The target was the Ig-like V-type domain of rat alpha-1B-glycoprotein.

Target sequence: EPLPPPSAHADPVSWITPGGLPVYIMCRVAMRGVTYLLRKEGVDGTQKPDVQHKGTAGFLIYKPGNYSCSYLTHAGGKPSEPSAIVTIKMSAT

Starting antibody Fv, numbered sequentially along each chain: VH: QVQLVQSGAEVKKPGSSVKVSCKASGGFSAYEFMHWVRQAPGQGLEYLGYITPVFGETNYNEKFKGRVTITADKSTSTAYMELSSLRSEDTAVYYCAREDGETGEPGIAYWGQGTMVTVSS VL: DVVMTQSPLSLPVTLGQPASISCRSSQSLLLIPGMTLLYWFQQRPGQSPRRLIYKVSNRDSGVPDRFSGSGSGTDFTLKISRVEAEDVGVYYCMQDKHDPPTFGQGTKLEIK

Predicted starting complex, target first:
């Protein structure tokens, strides 16, 4: 039975400003005890969360790109379908 | 606008059980947490627990020592909270509450109208 | 359980004057920089609670800008810049950093 994708969004904004506030991608499914994984388009491997709280994971983002997240349950097996793409840009201002 | 509509007031005897329902307009999603909180007359708010209606995961405040059971029926978009072995100090208004599913912000956001449960002999 | 302590518990205020409600937690509510899991609710007489503020300082949609939240770590404040008659009710802080979520005792705001 396929696992639904998590929701994902950038927080506080979807762009990185040099010297500005840190940017996170927040991923969420209404299930505790999952292992979230973040993948950047064009990069091998996955990033683990910097924080996880009550079904939500936060990933600190240092570079622009296209990202998606998925999760594994403790039952194991196939990861969830990936979230919609979250695009992080570099701000000129 | 998300609305939570709860079942009507109940009068119960000590030692019995009560089951309060909470219907969510718009149904349940994979991102839904449904919480239950109570308020004794003239008192503050006390958290009971939650369910994730799509996945069926529950988490309960240990204070209630297994007396609370939270369930959900996806086909009717209705969550239930059952409290057993009722005592007079369980007299309270019982609220269901949900998080803001549109923004994905964690935390209780929208509350039902409340259900008064009176426990008296 | 994390204890949430509100002060004052009773707050008579003259219409049009400012009001300030303090909330202190027994443990830090900081999750990550910019994300502290402290919430404020208003309960008008005879009504269900409604959320005013999430994550310390973010006003919910439809909440007037005379309401503001501030604080960090363990010390938090809800302010109303000019109290109006519709503000009468009980105000609760809540933490959602630690299980179970816990609420302050409430602060009853009345017009004197």

All structures and effects described here were predicted by computer rather than measured.

## Heavy 31, light 37 and 99

The first mutant combined heavy Y31L with light L37S and D99W, and predicted affinity fell sharply. In the parent, heavy Y31 had contacted target P5, P6 and S7, light L37 had rested against target H53, and light D99 had paired with target K54. The mutant could not be placed reliably on the target, leaving the cause unclear.

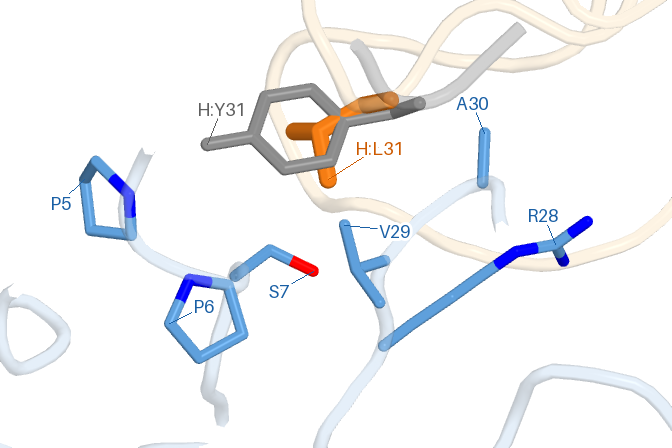
Heavy Y31L near target P5, P6 and S7, with the old side chain gray, the new one orange and target residues blue. These views use one predicted model apiece and draw its polar contacts as dashes; the discussion ignores those that don't recur across predictions.

## Heavy 31 and 102

Pairing heavy Y31L with heavy E102Y had a positive predicted effect, and this mutant became the parent. Leucine still lay against target P6 and S7 but lost tyrosine's hydrogen bond to the target P5 backbone. Heavy 102 made no consistent contact before or after, so the contacts did not explain the gain.

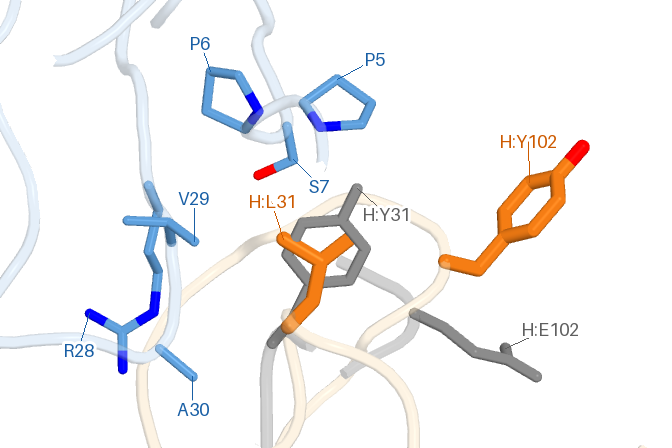
Heavy Y31L and E102Y, shown with target P5 to S7 and R28 to A30.

## Heavy 57, light 32 and 97

Heavy E57Q, light I32R and light K97R raised predicted affinity, and all were kept. Light R32 preserved isoleucine's packing against target Y24 and V51 while adding a salt bridge to target D11. Arginine's long stem and charged tip probably suited this mixed patch.

Heavy Q57 added packing against target R32, so it may have contributed too. Light 97 lost its backbone hydrogen bond to target H53, and light D99 its salt bridge to target K54.

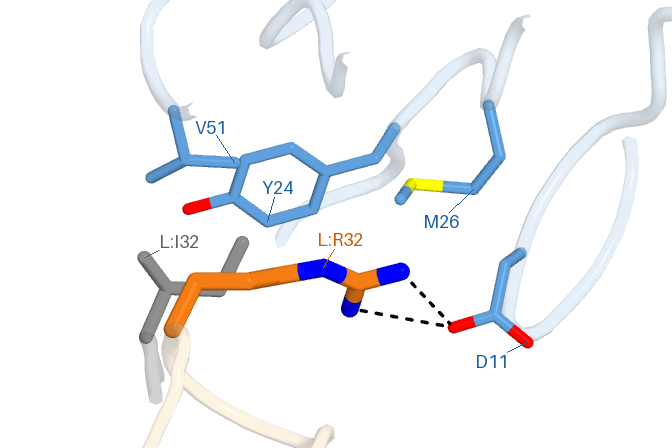
Light I32R among target D11, Y24, M26 and V51.

## Heavy 104, light 97

With heavy G104A and light R97N, the antibody was much less likely to bind, by the model. Glycine's backbone hydrogen bond to target R28 gave way to alanine contact with target S7, while light 97 still only grazed target H53. Even a methyl group may have disturbed the heavy CDR3 loop.

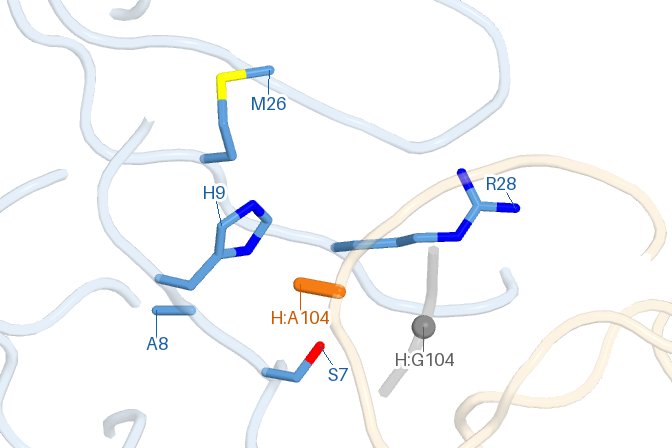
Heavy G104A beside target S7, H9 and R28.

## Heavy 31 and 55, light 101

Heavy L31I, heavy F55N and light P101D sent predicted affinity far lower. No reliable complex emerged. Heavy F55 had covered target P4, V29, A30 and M31, a nonpolar patch that small, polar asparagine would probably suit poorly, though the other substitutions could share the blame.

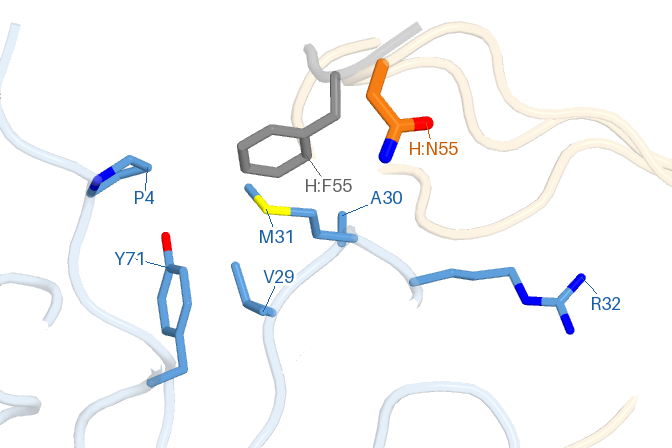
Heavy F55N with target P4, V29, A30 and M31.

## Heavy 33, light 96

For heavy F33E with light D96V, the predicted effect was negative. Glutamate traded the ring's packing against target R28 and A30 for a salt bridge to target R32. Valine still hydrogen-bonded through its backbone but lost the salt bridge to target K54. The new charge pair apparently did not repay the losses.

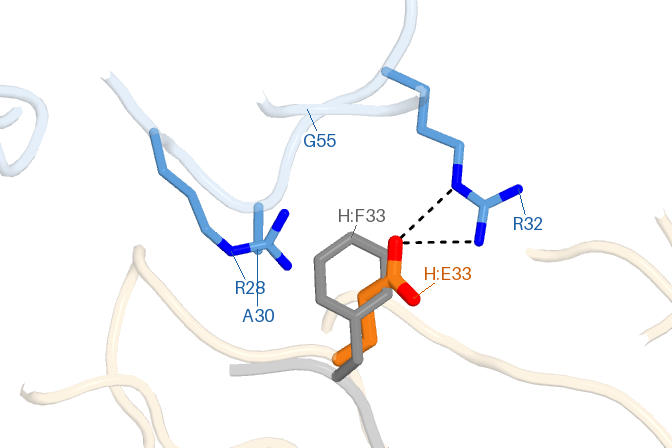
Heavy F33E near target R28, A30 and R32.

## Heavy 33, light 32 and 37

The mutant carrying heavy F33W, light R32Y and light L37K had lower predicted affinity. Tryptophan leaned on target R32 instead of R28, and lysine gave up most of leucine's contact with target H53. Tyrosine reached target M26 but replaced the salt bridge to target D11 with a hydrogen bond, possibly a poor exchange.

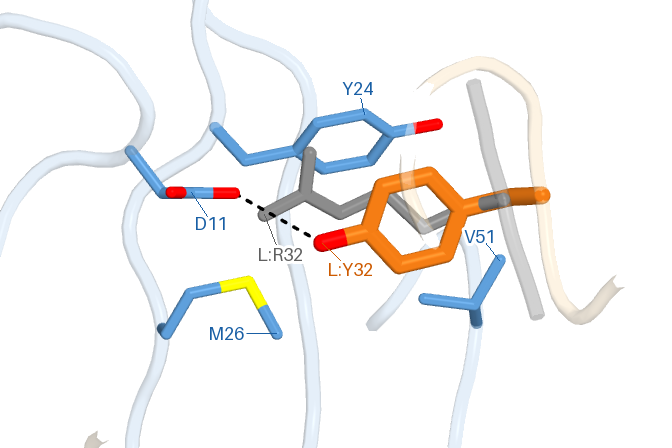
Light R32Y among target D11, Y24, M26 and V51.

## Heavy 30, 50 and 58

After heavy A30L, Y50R and T58N, predicted affinity fell. Leucine lost alanine's packing against target P4 and its backbone hydrogen bond to target A30, perhaps through crowding. Arginine gave up tyrosine's hydrogen bond to target R32 and sat beside the positive target K54, a likely repulsion. Heavy 58 kept its backbone bond to target R32.

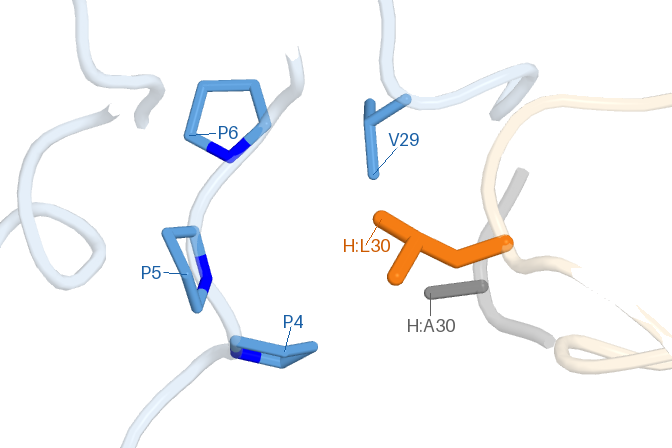
Heavy A30L beside target P4, P5, P6 and V29.

## Heavy 33, light 32

Heavy F33Y plus light R32L made binding less likely, by the model. Tyrosine retained the ring's packing and added a hydrogen bond to the target G55 backbone. Leucine lay against target Y24, M26 and V51 but could not pair with target D11. That lost salt bridge was the most plausible cost.

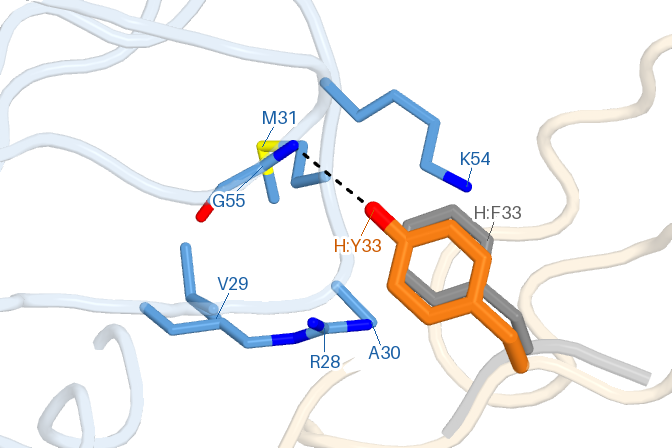
Heavy F33Y with target R28, A30 and G55.

## Heavy 59, light 31

Heavy N59R and light L31Y had a strongly negative predicted effect. Tyrosine spread across target M26 and V51 to H53 and hydrogen-bonded to the target T56 backbone, although light L37 lost contact with target H53. Arginine approached target R32, whose hydrogen bond with the heavy T58 backbone disappeared. Repulsion between the arginines may have outweighed the added packing.

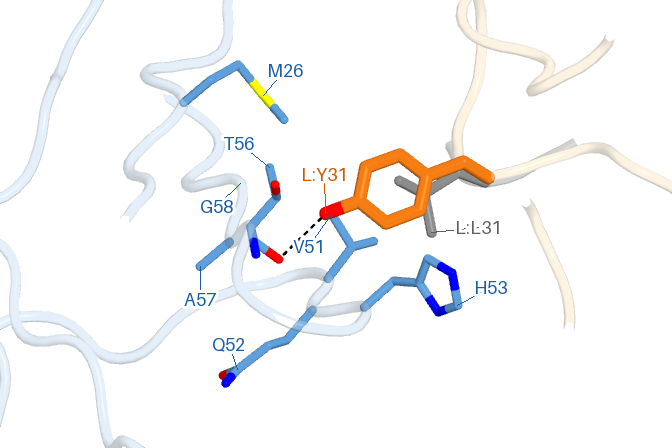
Light L31Y near target M26, V51, Q52, H53 and T56.

## Heavy 32, light 35

With heavy E32D and light M35Y, predicted affinity rose, giving a new parent. Tyrosine kept methionine's contact with target M26 and extended to target D11, while heavy 32 still just brushed target A30. The broader ring seemed the likelier contributor, but it was not tested alone.

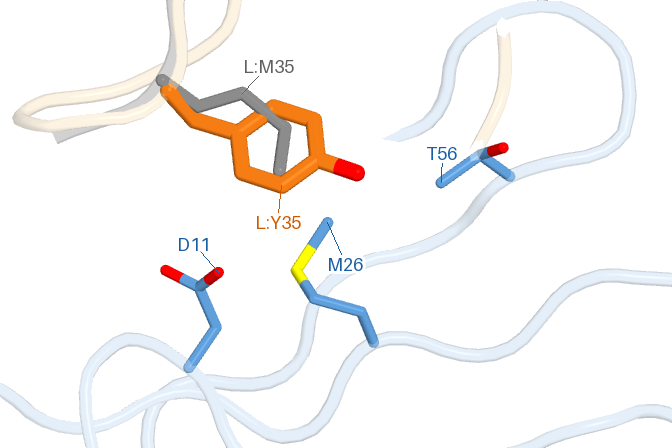
Light M35Y beside target D11, M26 and T56.

## Heavy 50, light 96 and 99

Heavy Y50P, light D96G and light D99I left the mutant far less likely to bind, by the model. Its position on the target was uncertain. In this parent, heavy Y50 had hydrogen-bonded to target R32 and both aspartates had paired with target K54. None of the new side chains could do those jobs, and proline may also have strained the backbone.

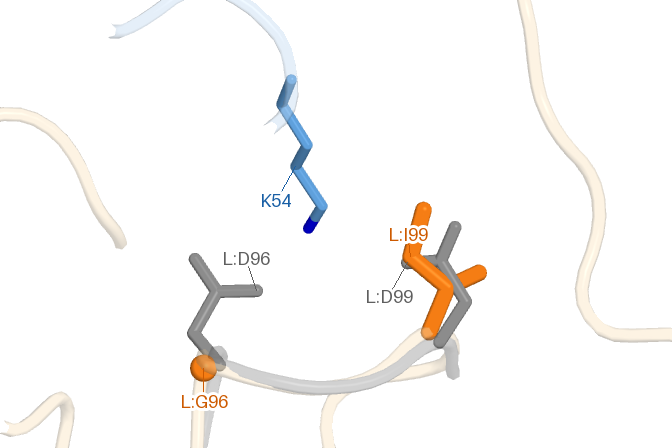
Light D96G and D99I near target K54, with the mutant overlaid on the parent's pose.

## Heavy 59 and 106

Heavy N59V and P106N brought a steep fall in predicted affinity. Valine gained packing against target R32, but the heavy T58 backbone bond to that residue vanished. Asparagine lost proline's contact with target R28, and light Y35 lost target M26. Removing the rigid proline may have loosened the loop.

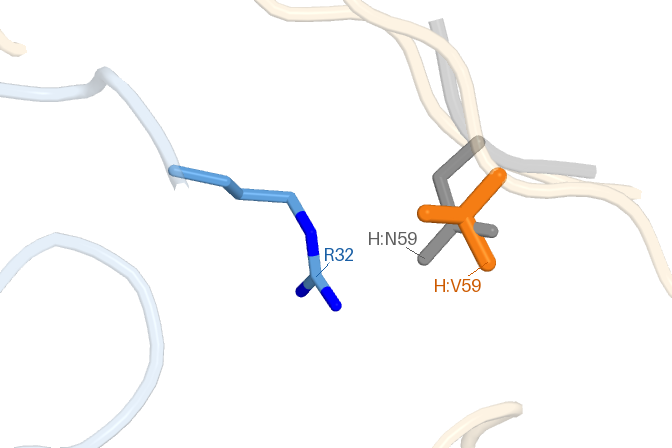
Heavy N59V next to target R32.

## Heavy 32, 52 and 99

The predicted effect of heavy D32L, T52N and E99Q was negative. Heavy 32 stayed peripheral, and asparagine reproduced threonine's contacts with target A30. Neutral glutamine lost the salt bridge to target R28, a probable cost, while heavy F55 slipped off target V29 and A30.

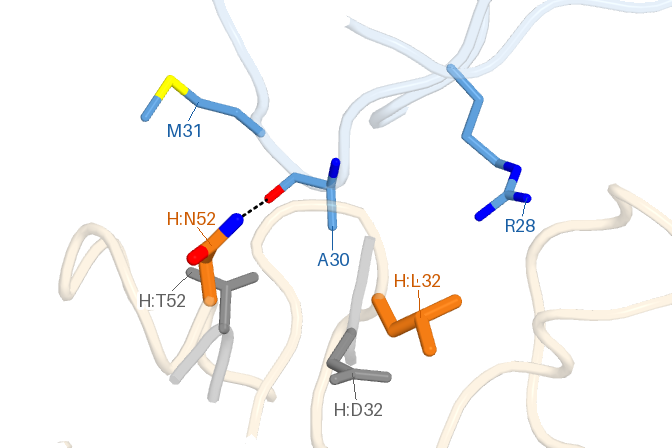
Heavy T52N and D32L with target R28, A30 and M31.

## Heavy 30, 50 and 57

With heavy A30V, Y50Q and Q57E, predicted affinity was lower. Valine and glutamine preserved their predecessors' contacts. Target R32 lost packing from heavy 57 and its bond to the heavy T58 backbone, but gained a salt bridge with light D99. These mixed changes offered no clear explanation.

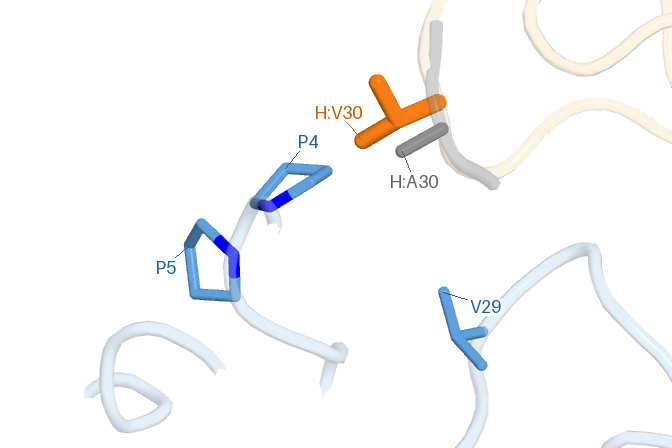
Heavy A30V beside target P4, P5 and V29.

## Heavy 31, light 60 and 101

Heavy L31Y, light D60A and light P101I gave higher predicted affinity and were retained. The restored tyrosine exchanged contact with target S7 for packing against target P6 and a hydrogen bond to the target P5 backbone. The backbones of heavy G101 and Y102 now bonded to target S7. Neither new light residue made steady contact, so tyrosine was a plausible contributor, though indirect effects remained possible.

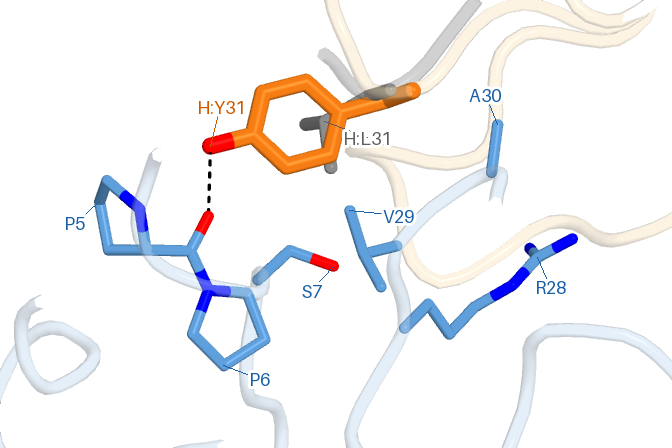
Heavy L31Y near target P5, P6 and S7.

## What this target wants

That last mutant was the best overall, with far higher predicted affinity than the start. It carried heavy E32D, E57Q and E102Y, and light I32R, M35Y, D60A, K97R and P101I.

Final design: VH: QVQLVQSGAEVKKPGSSVKVSCKASGGFSAYDFMHWVRQAPGQGLEYLGYITPVFGQTNYNEKFKGRVTITADKSTSTAYMELSSLRSEDTAVYYCAREDGYTGEPGIAYWGQGTMVTVSS VL: DVVMTQSPLSLPVTLGQPASISCRSSQSLLLRPGYTLLYWFQQRPGQSPRRLIYKVSNRASGVPDRFSGSGSGTDFTLKISRVEAEDVGVYYCMQDRHDPITFGQGTKLEIK

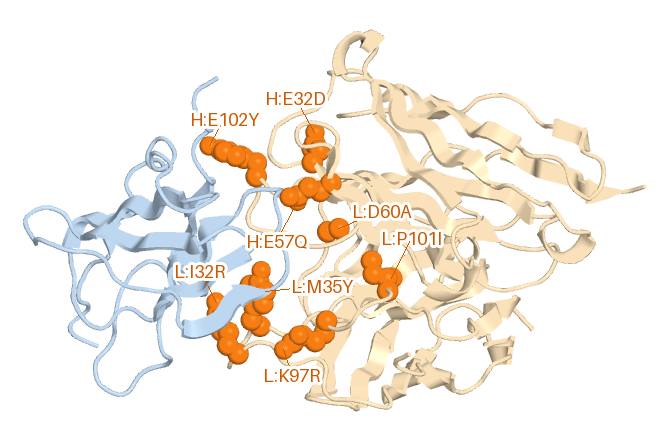
The final complex, with the target pale blue, the antibody pale orange and side chains that differ from the start as orange spheres.

Because substitutions always came in groups, preferences at single positions remained inferences. Around target P4 and V29 to M31, the predictions favored small alanine at heavy 30 and phenylalanines at heavy 33 and 55. Both tyrosine and leucine at heavy 31 appeared in improved mutants. Across target D11, Y24, M26 and V51, they favored arginine at light 32 and tyrosine at light 35, with leucines at light 31 and 37 against target H53.

For the target's basic residues, the predictions favored acidic or hydrogen-bonding partners: heavy E99 for target R28, light D96 for target K54, and heavy Y50, Q57 and the T58 backbone for target R32. They disfavored mutants that put positive charge near target R32 or K54, removed those acidic partners, made heavy 55 polar, or replaced heavy G104 or P106. Extra contacts alone were no guarantee of higher predicted affinity.